# Side-chain replacements in a nanobody against a Clostridium DUF2922 protein

The target was a DUF2922 domain-containing protein from Clostridium, and the sequence used may represent a single domain of it.

Target sequence: MEYSLSLVFLNTIGSKSALTITDVKQSISADEVKALMNLIIEKDFFLTSKGSFVKPYSAQLVQREVTKFEVK

The binder was a nanobody (VHH) of 118 residues, numbered sequentially along the chain rather than by an antibody scheme.

Starting nanobody: QVQLQESGGGLVQAGGSLRLSCAASGSTSGINYTGWYRQAPGKEREFVAAIRRYGRLEYADSVKGRFTISRDNAKNTVYLQMNSLKPEDTAVYYCAVYAYTEDWKEYWGQGTQVTVSS

Predicted complex (target, then binder):
């Protein structure tokens, strides 16, 4: 099982911008996600063509499961 | 709680200049973003310029080279210097802030009218 965090922010022009963070724990809490998003915005780490991030919009924990088939 | 007071609007001829002020009072330590927006009659509100807590500046393409945003931290005041004004700049100008310590609550001023005559 692989877990990733999909974070969506509102930007300066009122559009949405997304970041994906891979290899997160299944047990990550809502408070930890909020703290991460707040840090990303506060430190202004990311610039987009539509402006910078001004506030959080949404967050999702995404589970990925891979089934491999042997076909040789 | 944040209170915002815009000032400096008025009537100016095309090619002229104005400086807008946005003075913030109250719980200002959590402000991470201060932006100027404008709304002309019959149009949607649009972004003009912004300054971030650590000093990074953003401008709309329509005002680059003509408008300059700056900040005086001692006075909790953000300025918008508007040069080479055009009739198309006529609008009510609003300042807005986002306060991360209040769950990103947004605060808006009441607006100041800028009218540019041809």
């Amino acid at each position: 099982m692989e877990y990733s965090l999909s974070l969506v922010f509102l930007n300066t022009i009122g559009s949405k911008s997304a970041l994906t963070i891979t290899d997160v724990k299944q047990s990550i809490s809502a408070d930890e996600v909020k703290a991460l998003m707040n840090l990303i915005i506060e430190k202004d780490f990311f610039l987009t063509s539509k402006g910078s991030f001004v506030k959080p919009y949404s967050a999702q924990l995404v589970q990925r499961e891979v089934t491999k088939f042997e076909v040789k | 709680q944040v209170q915002l007071q815009e000032s400096g609007g008025g009537l100016v001829q095309a090619g002229g200049s104005l400086r807008l002020s946005c003075a913030a009072s109250g719980s200002t330590s959590g402000i991470n973003y201060t932006g100027w927006y404008r709304q002309a009659p019959g149009k949607e509100r649009e972004f003009v310029a912004a300054i971030r807590r650590y000093g990074r500046l953003e401008y709309a393409d329509s005002v680059k080279g003509r408008f300059t945003i700056s900040r005086d931290n001692a006075k909790n005041t953000v300025y918008l210097q508007m040069n080479s004004l055009k009739p198309e700049d006529t609008a009510v100008y609003y300042c807005a802030v986002y306060a991360y310590t209040e769950d990103w609550k947004e605060y808006w001023g009441q607006g100041t009218q800028v009218t540019v005559s041809s």

The modelled site spanned helical residues N38, I41 and E42 of the target, strand residues V54, K55 and P56, and loop residues T12, I13, D44, L47, G51, S52 and F53. All structures and outcomes were computed, and none was measured.

Each round made one or more replacements in the template, meaning the best design so far. The starting nanobody was the first template and could not be placed on the target with confidence.

## 1. E102→D

E102→D was predicted to be about neutral for binding. The replacement shortened an acidic side chain in the binder's CDR3 while preserving its charge. Neither version adopted a reliable pose, so no contacts could be compared, and the template was kept.

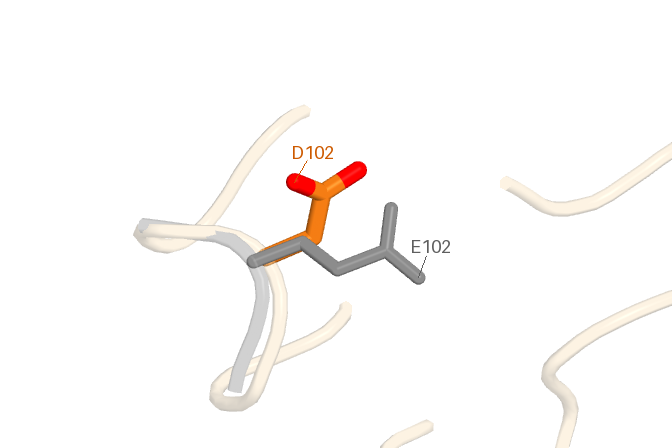
E102→D is shown with the old side chain in gray and the new one in orange; target residues, blue in these close-ups, are too distant to be drawn here. The close-ups each come from a single predicted structure, whose polar contacts are dashed; some don't hold up in repeat predictions, and the text doesn't count them.

## 2. Y100→F

With Y100→F, predicted affinity was roughly maintained. This CDR3 replacement removed the tyrosine hydroxyl and left the aromatic ring. The binder's placement remained uncertain, so the round said little about the hydroxyl's value. The template was unchanged.

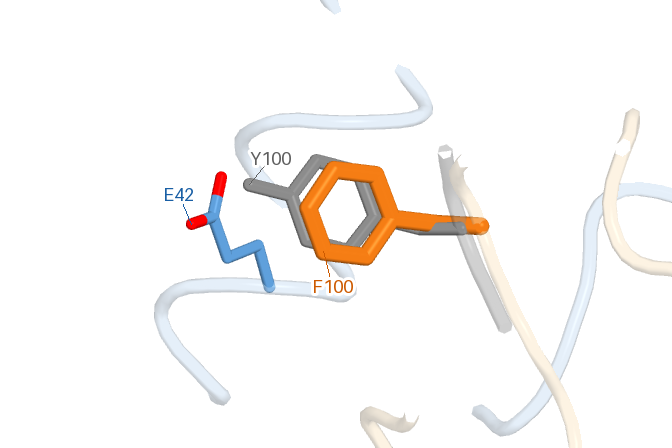
Y100→F is shown near target E42.

## 3. D103→Y

D103→Y was tried, and modelled binding rose. A neutral aromatic replaced an acid in CDR3, and the binder now took a defined pose. Y103 itself made no consistent contact with the target, so direct interactions did not explain the gain. A change in loop shape, or less negative charge near target E42 and D44, may have contributed. This variant became the template.

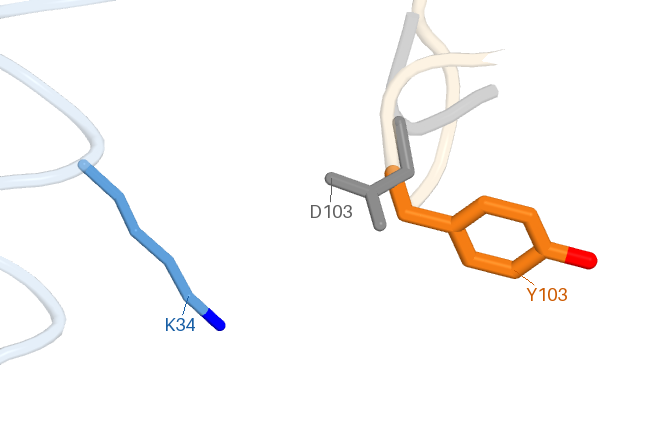
D103→Y is shown with target K34.

## 4. R52→L + Y100→F

With R52→L + Y100→F, the predicted interaction suffered badly, and the pose became uncertain. In the template, R52 of CDR2 lay against target D44, formed a salt bridge with it, and hydrogen-bonded to S52 and the backbone of I41 and F53. Binder Y100 packed against and hydrogen-bonded to target N38.

Leucine cannot reproduce arginine's polar network, which seemed the larger loss, although the replacements were not separated on this template. Neither was kept.

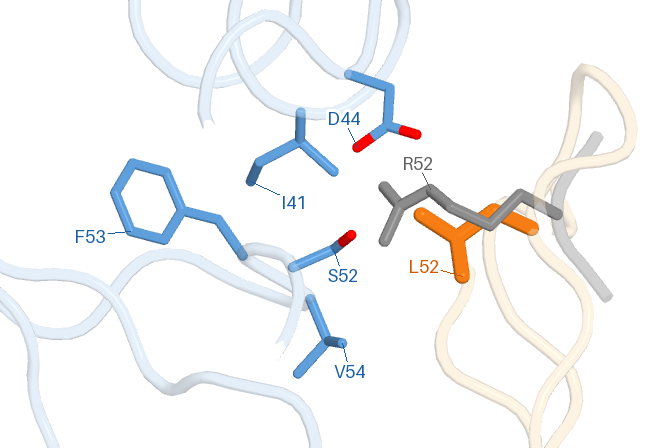
R52→L is shown among target I41, D44, S52, F53 and V54.

## 5. R52→Y + Y98→M

Binding was computed for R52→Y + Y98→M, which hurt it severely and left no dependable pose. Tyrosine offers a hydroxyl but lacks the charge and spread of hydrogen-bond donors that R52 presented to the target. Methionine removed a CDR3 ring that had rested against target L10, V54 and K55. Either loss could have mattered, though the result again suggested a need for arginine at binder position 52. The template stood.

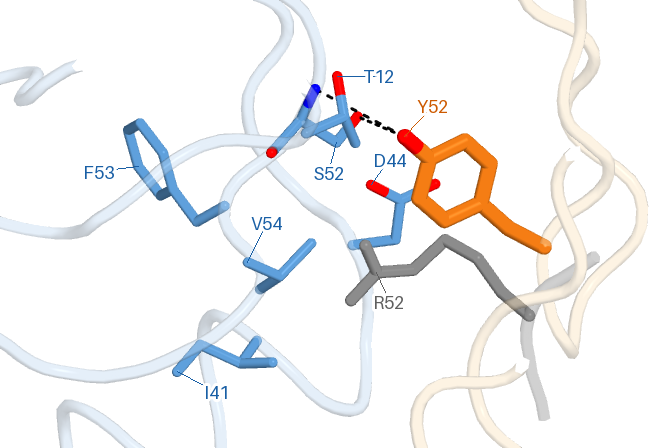
R52→Y is shown with target T12, I41, D44, S52, F53 and V54.

## 6. Y33→L + E58→N

Y33→L + E58→N was expected to make the binder less potent. Y33 of CDR1 had packed against target V54. E58 of CDR2 had leaned on target T12 and hydrogen-bonded to T12 and S52, including the S52 backbone. The variant could not be placed reliably. Asparagine is shorter than glutamate and uncharged, so it may have failed to sustain those bonds, but its effect was not isolated. The pair was discarded.

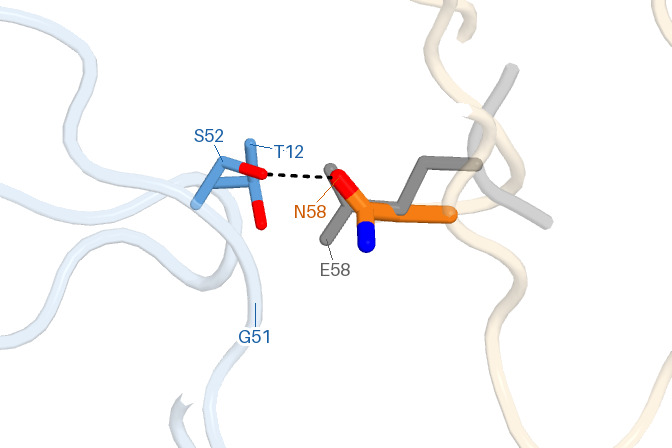
E58→N is shown beside target T12, G51 and S52.

## 7. E106→D

E106→D was judged likely to be neutral for binding relative to the template. E106 of CDR3 formed a salt bridge with target K55, and aspartate preserved it. The flexible lysine could apparently meet an acid of either length. The template retained E106.

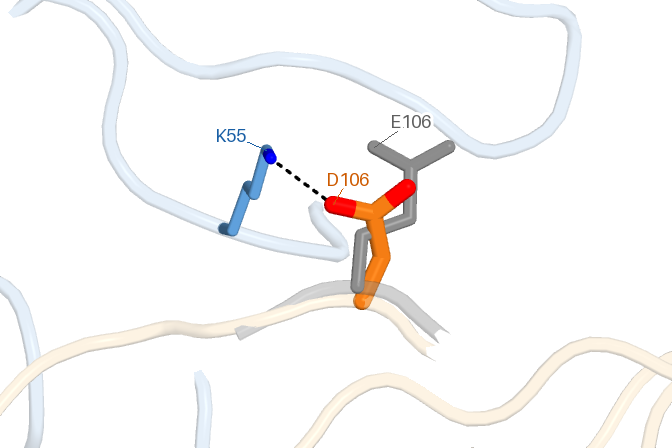
E106→D is shown opposite target K55.

## 8. R53→D + E106→Y

For R53→D + E106→Y, computed affinity worsened sharply, and the pose was no longer well defined. R53 of CDR2 had only grazed target E42, but aspartate would put a like charge near that acid. Tyrosine at binder position 106 removed the charged partner of target K55. Both changes were plausibly unfavorable, and neither was carried forward.

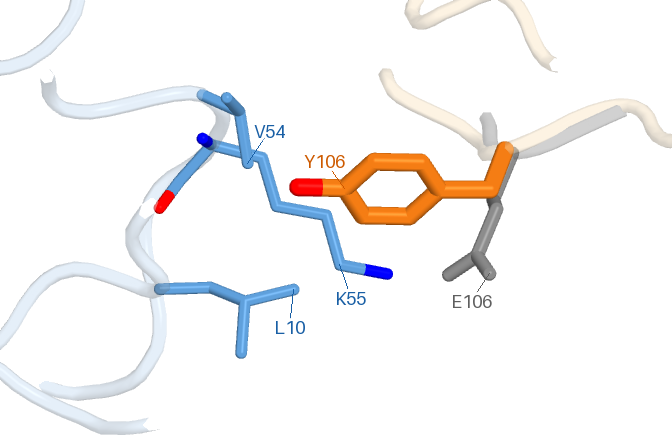
E106→Y is shown with target L10, V54 and K55, with the variant laid onto the earlier design's pose.

## 9. N32→P + Y33→A

N32→P + Y33→A was tried, and binding held about steady in the model. In CDR1, N32 had brushed target I41 and E42, whereas P32 packed against I41. A33 gave up tyrosine's contact with target V54 and made no lasting one of its own.

Elsewhere, binder R53 gained packing against target E42, while binder R56 stopped packing against D44 and binder Y100 lost its hold on N38. Gains and losses may have cancelled, and the ring at position 33 appeared dispensable in this setting. The template was kept.

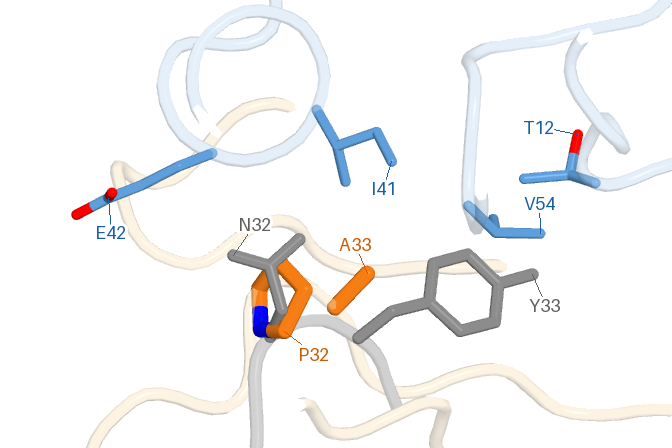
N32→P + Y33→A is shown with target T12, I41, E42 and V54.

## 10. E106→Q

With E106→Q, the predicted interaction suffered. Glutamine nearly matches glutamate in shape but cannot form a salt bridge with target K55, and the variant had no trustworthy pose. Since aspartate had been tolerated, charge seemed to matter more here than length. The replacement was dropped.

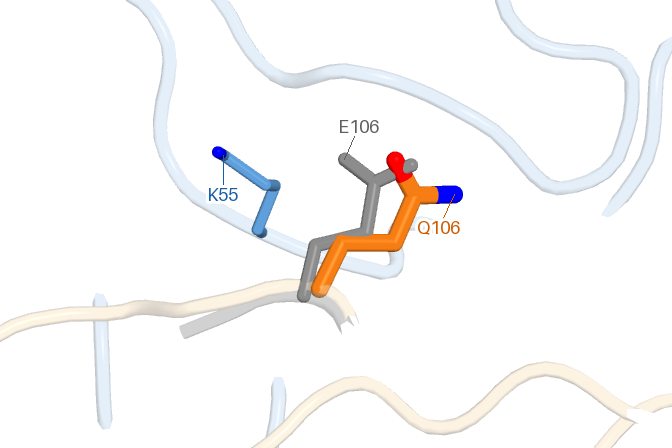
E106→Q is shown near target K55.

## 11. Y33→P

Binding was modelled for Y33→P, which hurt it greatly and left the pose unresolved. Lost packing against target V54 was an unlikely sole cause, because the alanine variant had also lacked it. Proline restricts the backbone and removes its amide hydrogen, so it may have distorted the end of CDR1. The template was unchanged.

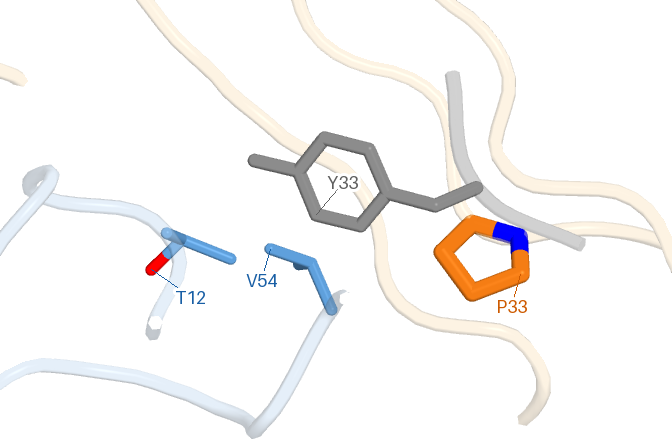
Y33→P is shown with target T12 and V54.

## 12. N32→R + R56→V

N32→R + R56→V was predicted to render the binder far less potent, and no reliable pose emerged. R56 of CDR2 had packed against target D44, paired with its charge and hydrogen-bonded to S52. Short, nonpolar valine could supply neither polar interaction. Arginine at binder position 32 also added bulk where asparagine had only skimmed target I41 and E42. The cause could not be assigned, and both replacements were discarded.

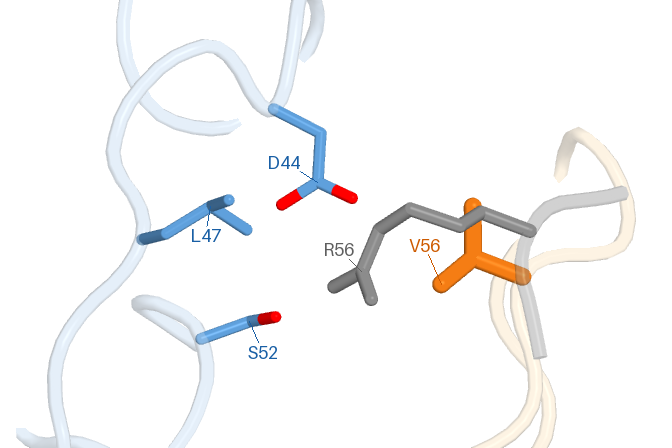
R56→V is shown beside target D44, L47 and S52.

## 13. Y33→L + Y100→R

Y33→L + Y100→R was predicted to be highly beneficial for binding. R100 kept tyrosine's packing against target N38 and exchanged the hydrogen bond there for a salt bridge with E42. L33 made only glancing contact with target T12, S52 and V54, where tyrosine had packed against V54. Binder W104 gained packing against target E42, while binder Y54 lost its packing and hydrogen bond to that residue.

A cation suits the acidic E42, but neither replacement was tested alone, so the gain belonged to the pair. It became the template. Leucine's presence here also pointed toward E58→N as the liability in round 6.

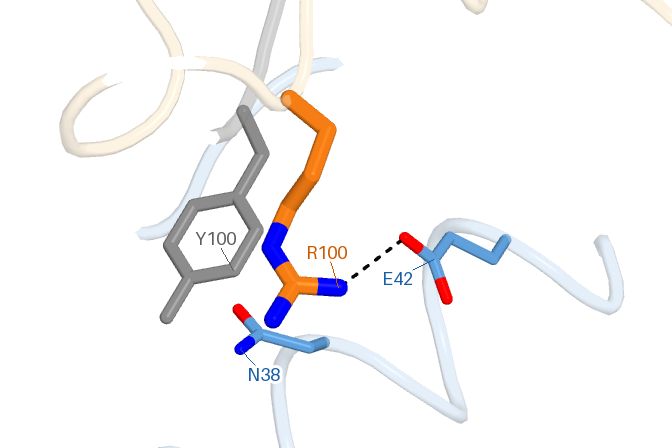
Y100→R is shown with target N38 and E42.

## 14. R56→K

With R56→K, predicted affinity was essentially maintained. Lysine preserved the salt bridge with target D44 and packed against that residue, but lost arginine's hydrogen bond to S52. Binder W104 also stopped packing against target N38. Positive charge thus seemed more important at position 56 than that hydrogen bond. The template retained R56.

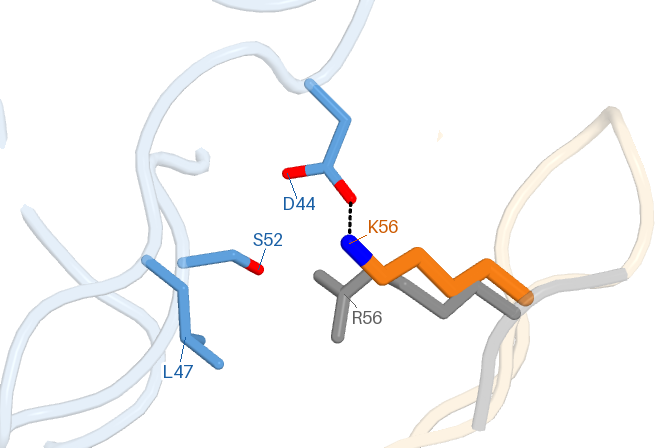
R56→K is shown with target D44, L47 and S52.

## 15. Y54→H + R100→F

Y54→H + R100→F was tried, and modelled binding stayed about level. Y54 of CDR2 had been at the fringe of target E42, whereas H54 packed against and hydrogen-bonded to D44. F100 still rested on target N38 but lost the salt bridge with E42, and binder W104 no longer packed against either residue.

The histidine contacts may have offset these losses, or the salt bridge may have contributed only modestly. The template was kept.

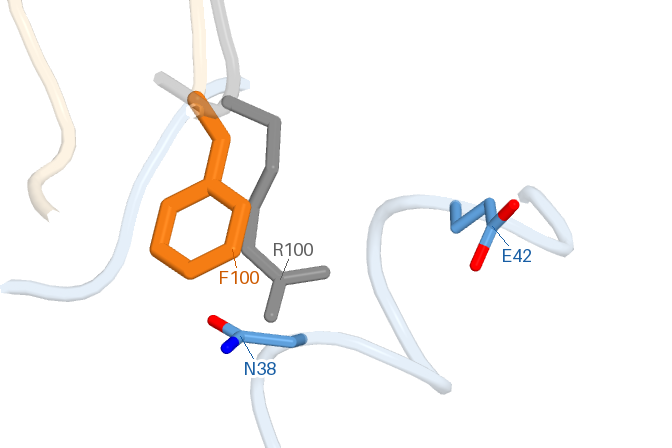
R100→F is shown beside target N38 and E42.

## 16. E58→K

With E58→K, the computed interaction suffered heavily, and the binder lost its defined placement. Glutamate had hydrogen-bonded to target T12 and S52, including the S52 backbone. Lysine reverses the charge and donates hydrogen bonds rather than accepting them. Together with the asparagine result, this suggested that these target loops favor a long acidic side chain. E58 was retained.

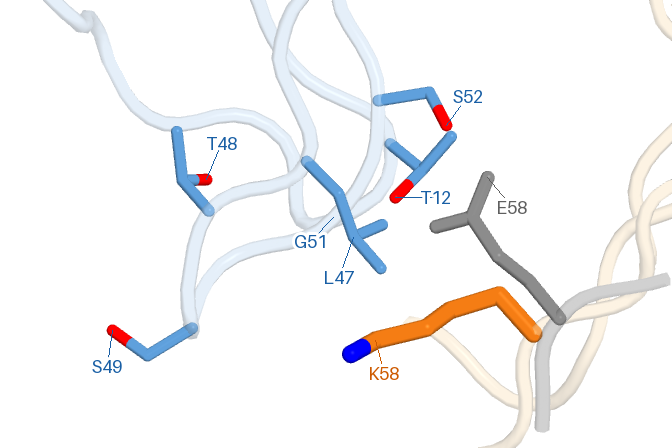
E58→K is shown among target T12, L47, T48, S49, G51 and S52.

## 17. Y98→F + E106→D

Binding was evaluated for Y98→F + E106→D, which was predicted to help it. F98 kept the packing against target V54 but no longer packed against K55, while D106 preserved the salt bridge with K55. Binder N32 gained packing against target E42, and binder W104 lost packing against N38.

Phenylalanine suits a nonpolar neighbor such as valine, and E106→D alone had been neutral. That test used an earlier template, however, so the gain could not be assigned to Y98→F. Both replacements were carried forward.

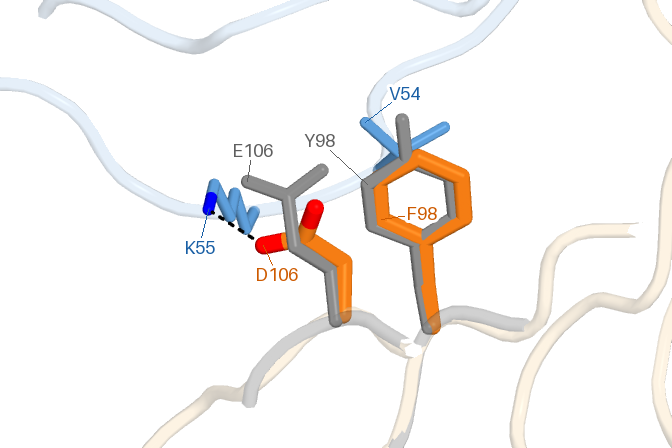
Y98→F + E106→D is shown with target V54 and K55.

## The resulting design

The best design overall came from round 17 and carried Y33→L + Y98→F + Y100→R + D103→Y + E106→D. It was predicted to bind far better than the starting nanobody, with a confidently modelled interface.

Final nanobody: QVQLQESGGGLVQAGGSLRLSCAASGSTSGINLTGWYRQAPGKEREFVAAIRRYGRLEYADSVKGRFTISRDNAKNTVYLQMNSLKPEDTAVYYCAVFARTEYWKDYWGQGTQVTVSS

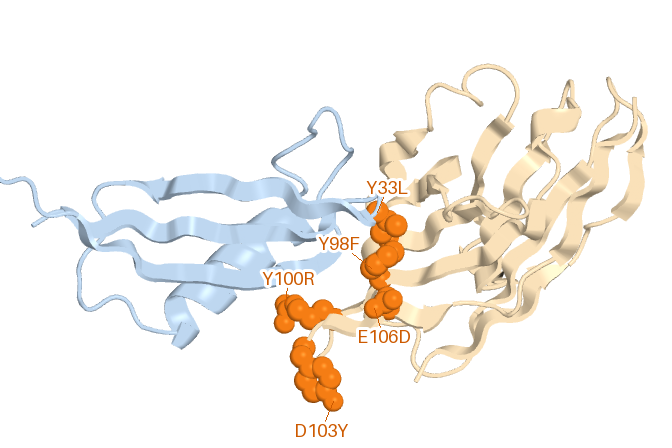
The whole final complex is shown with the target in pale blue, the binder in pale orange and the side chains that differ from the start as orange spheres.

## What the predictions favor

The predictions favored a polar core in CDR2. Binder R52 engaged target D44, S52 and the backbone of I41 and F53, while arginine or lysine at position 56 also paired with D44. Binder E58 hydrogen-bonded to target T12 and S52 and packed against T12, L47 and G51. Framework residues Y37 and F47 lay against target T12, with Y37 also bonding to its backbone, although neither was varied.

In CDR3, the preferred features were an acid of either length at position 106 for target K55 and an aromatic ring at 98 for V54. Arginine at 100 suited target N38 and E42, though phenylalanine was tolerated alongside H54. The unvaried W104 hydrogen-bonded to target N38 and packed against I41, E42, K55 and P56. Tyrosine was preferred to aspartate at binder position 103 despite making no persistent contact.

Single replacements argued against proline at binder position 33, a positive charge at 58 and loss of the acid at 106. Paired replacements gave less certain warnings against substituting R52, removing the positive charge at 56 or placing an acid at 53.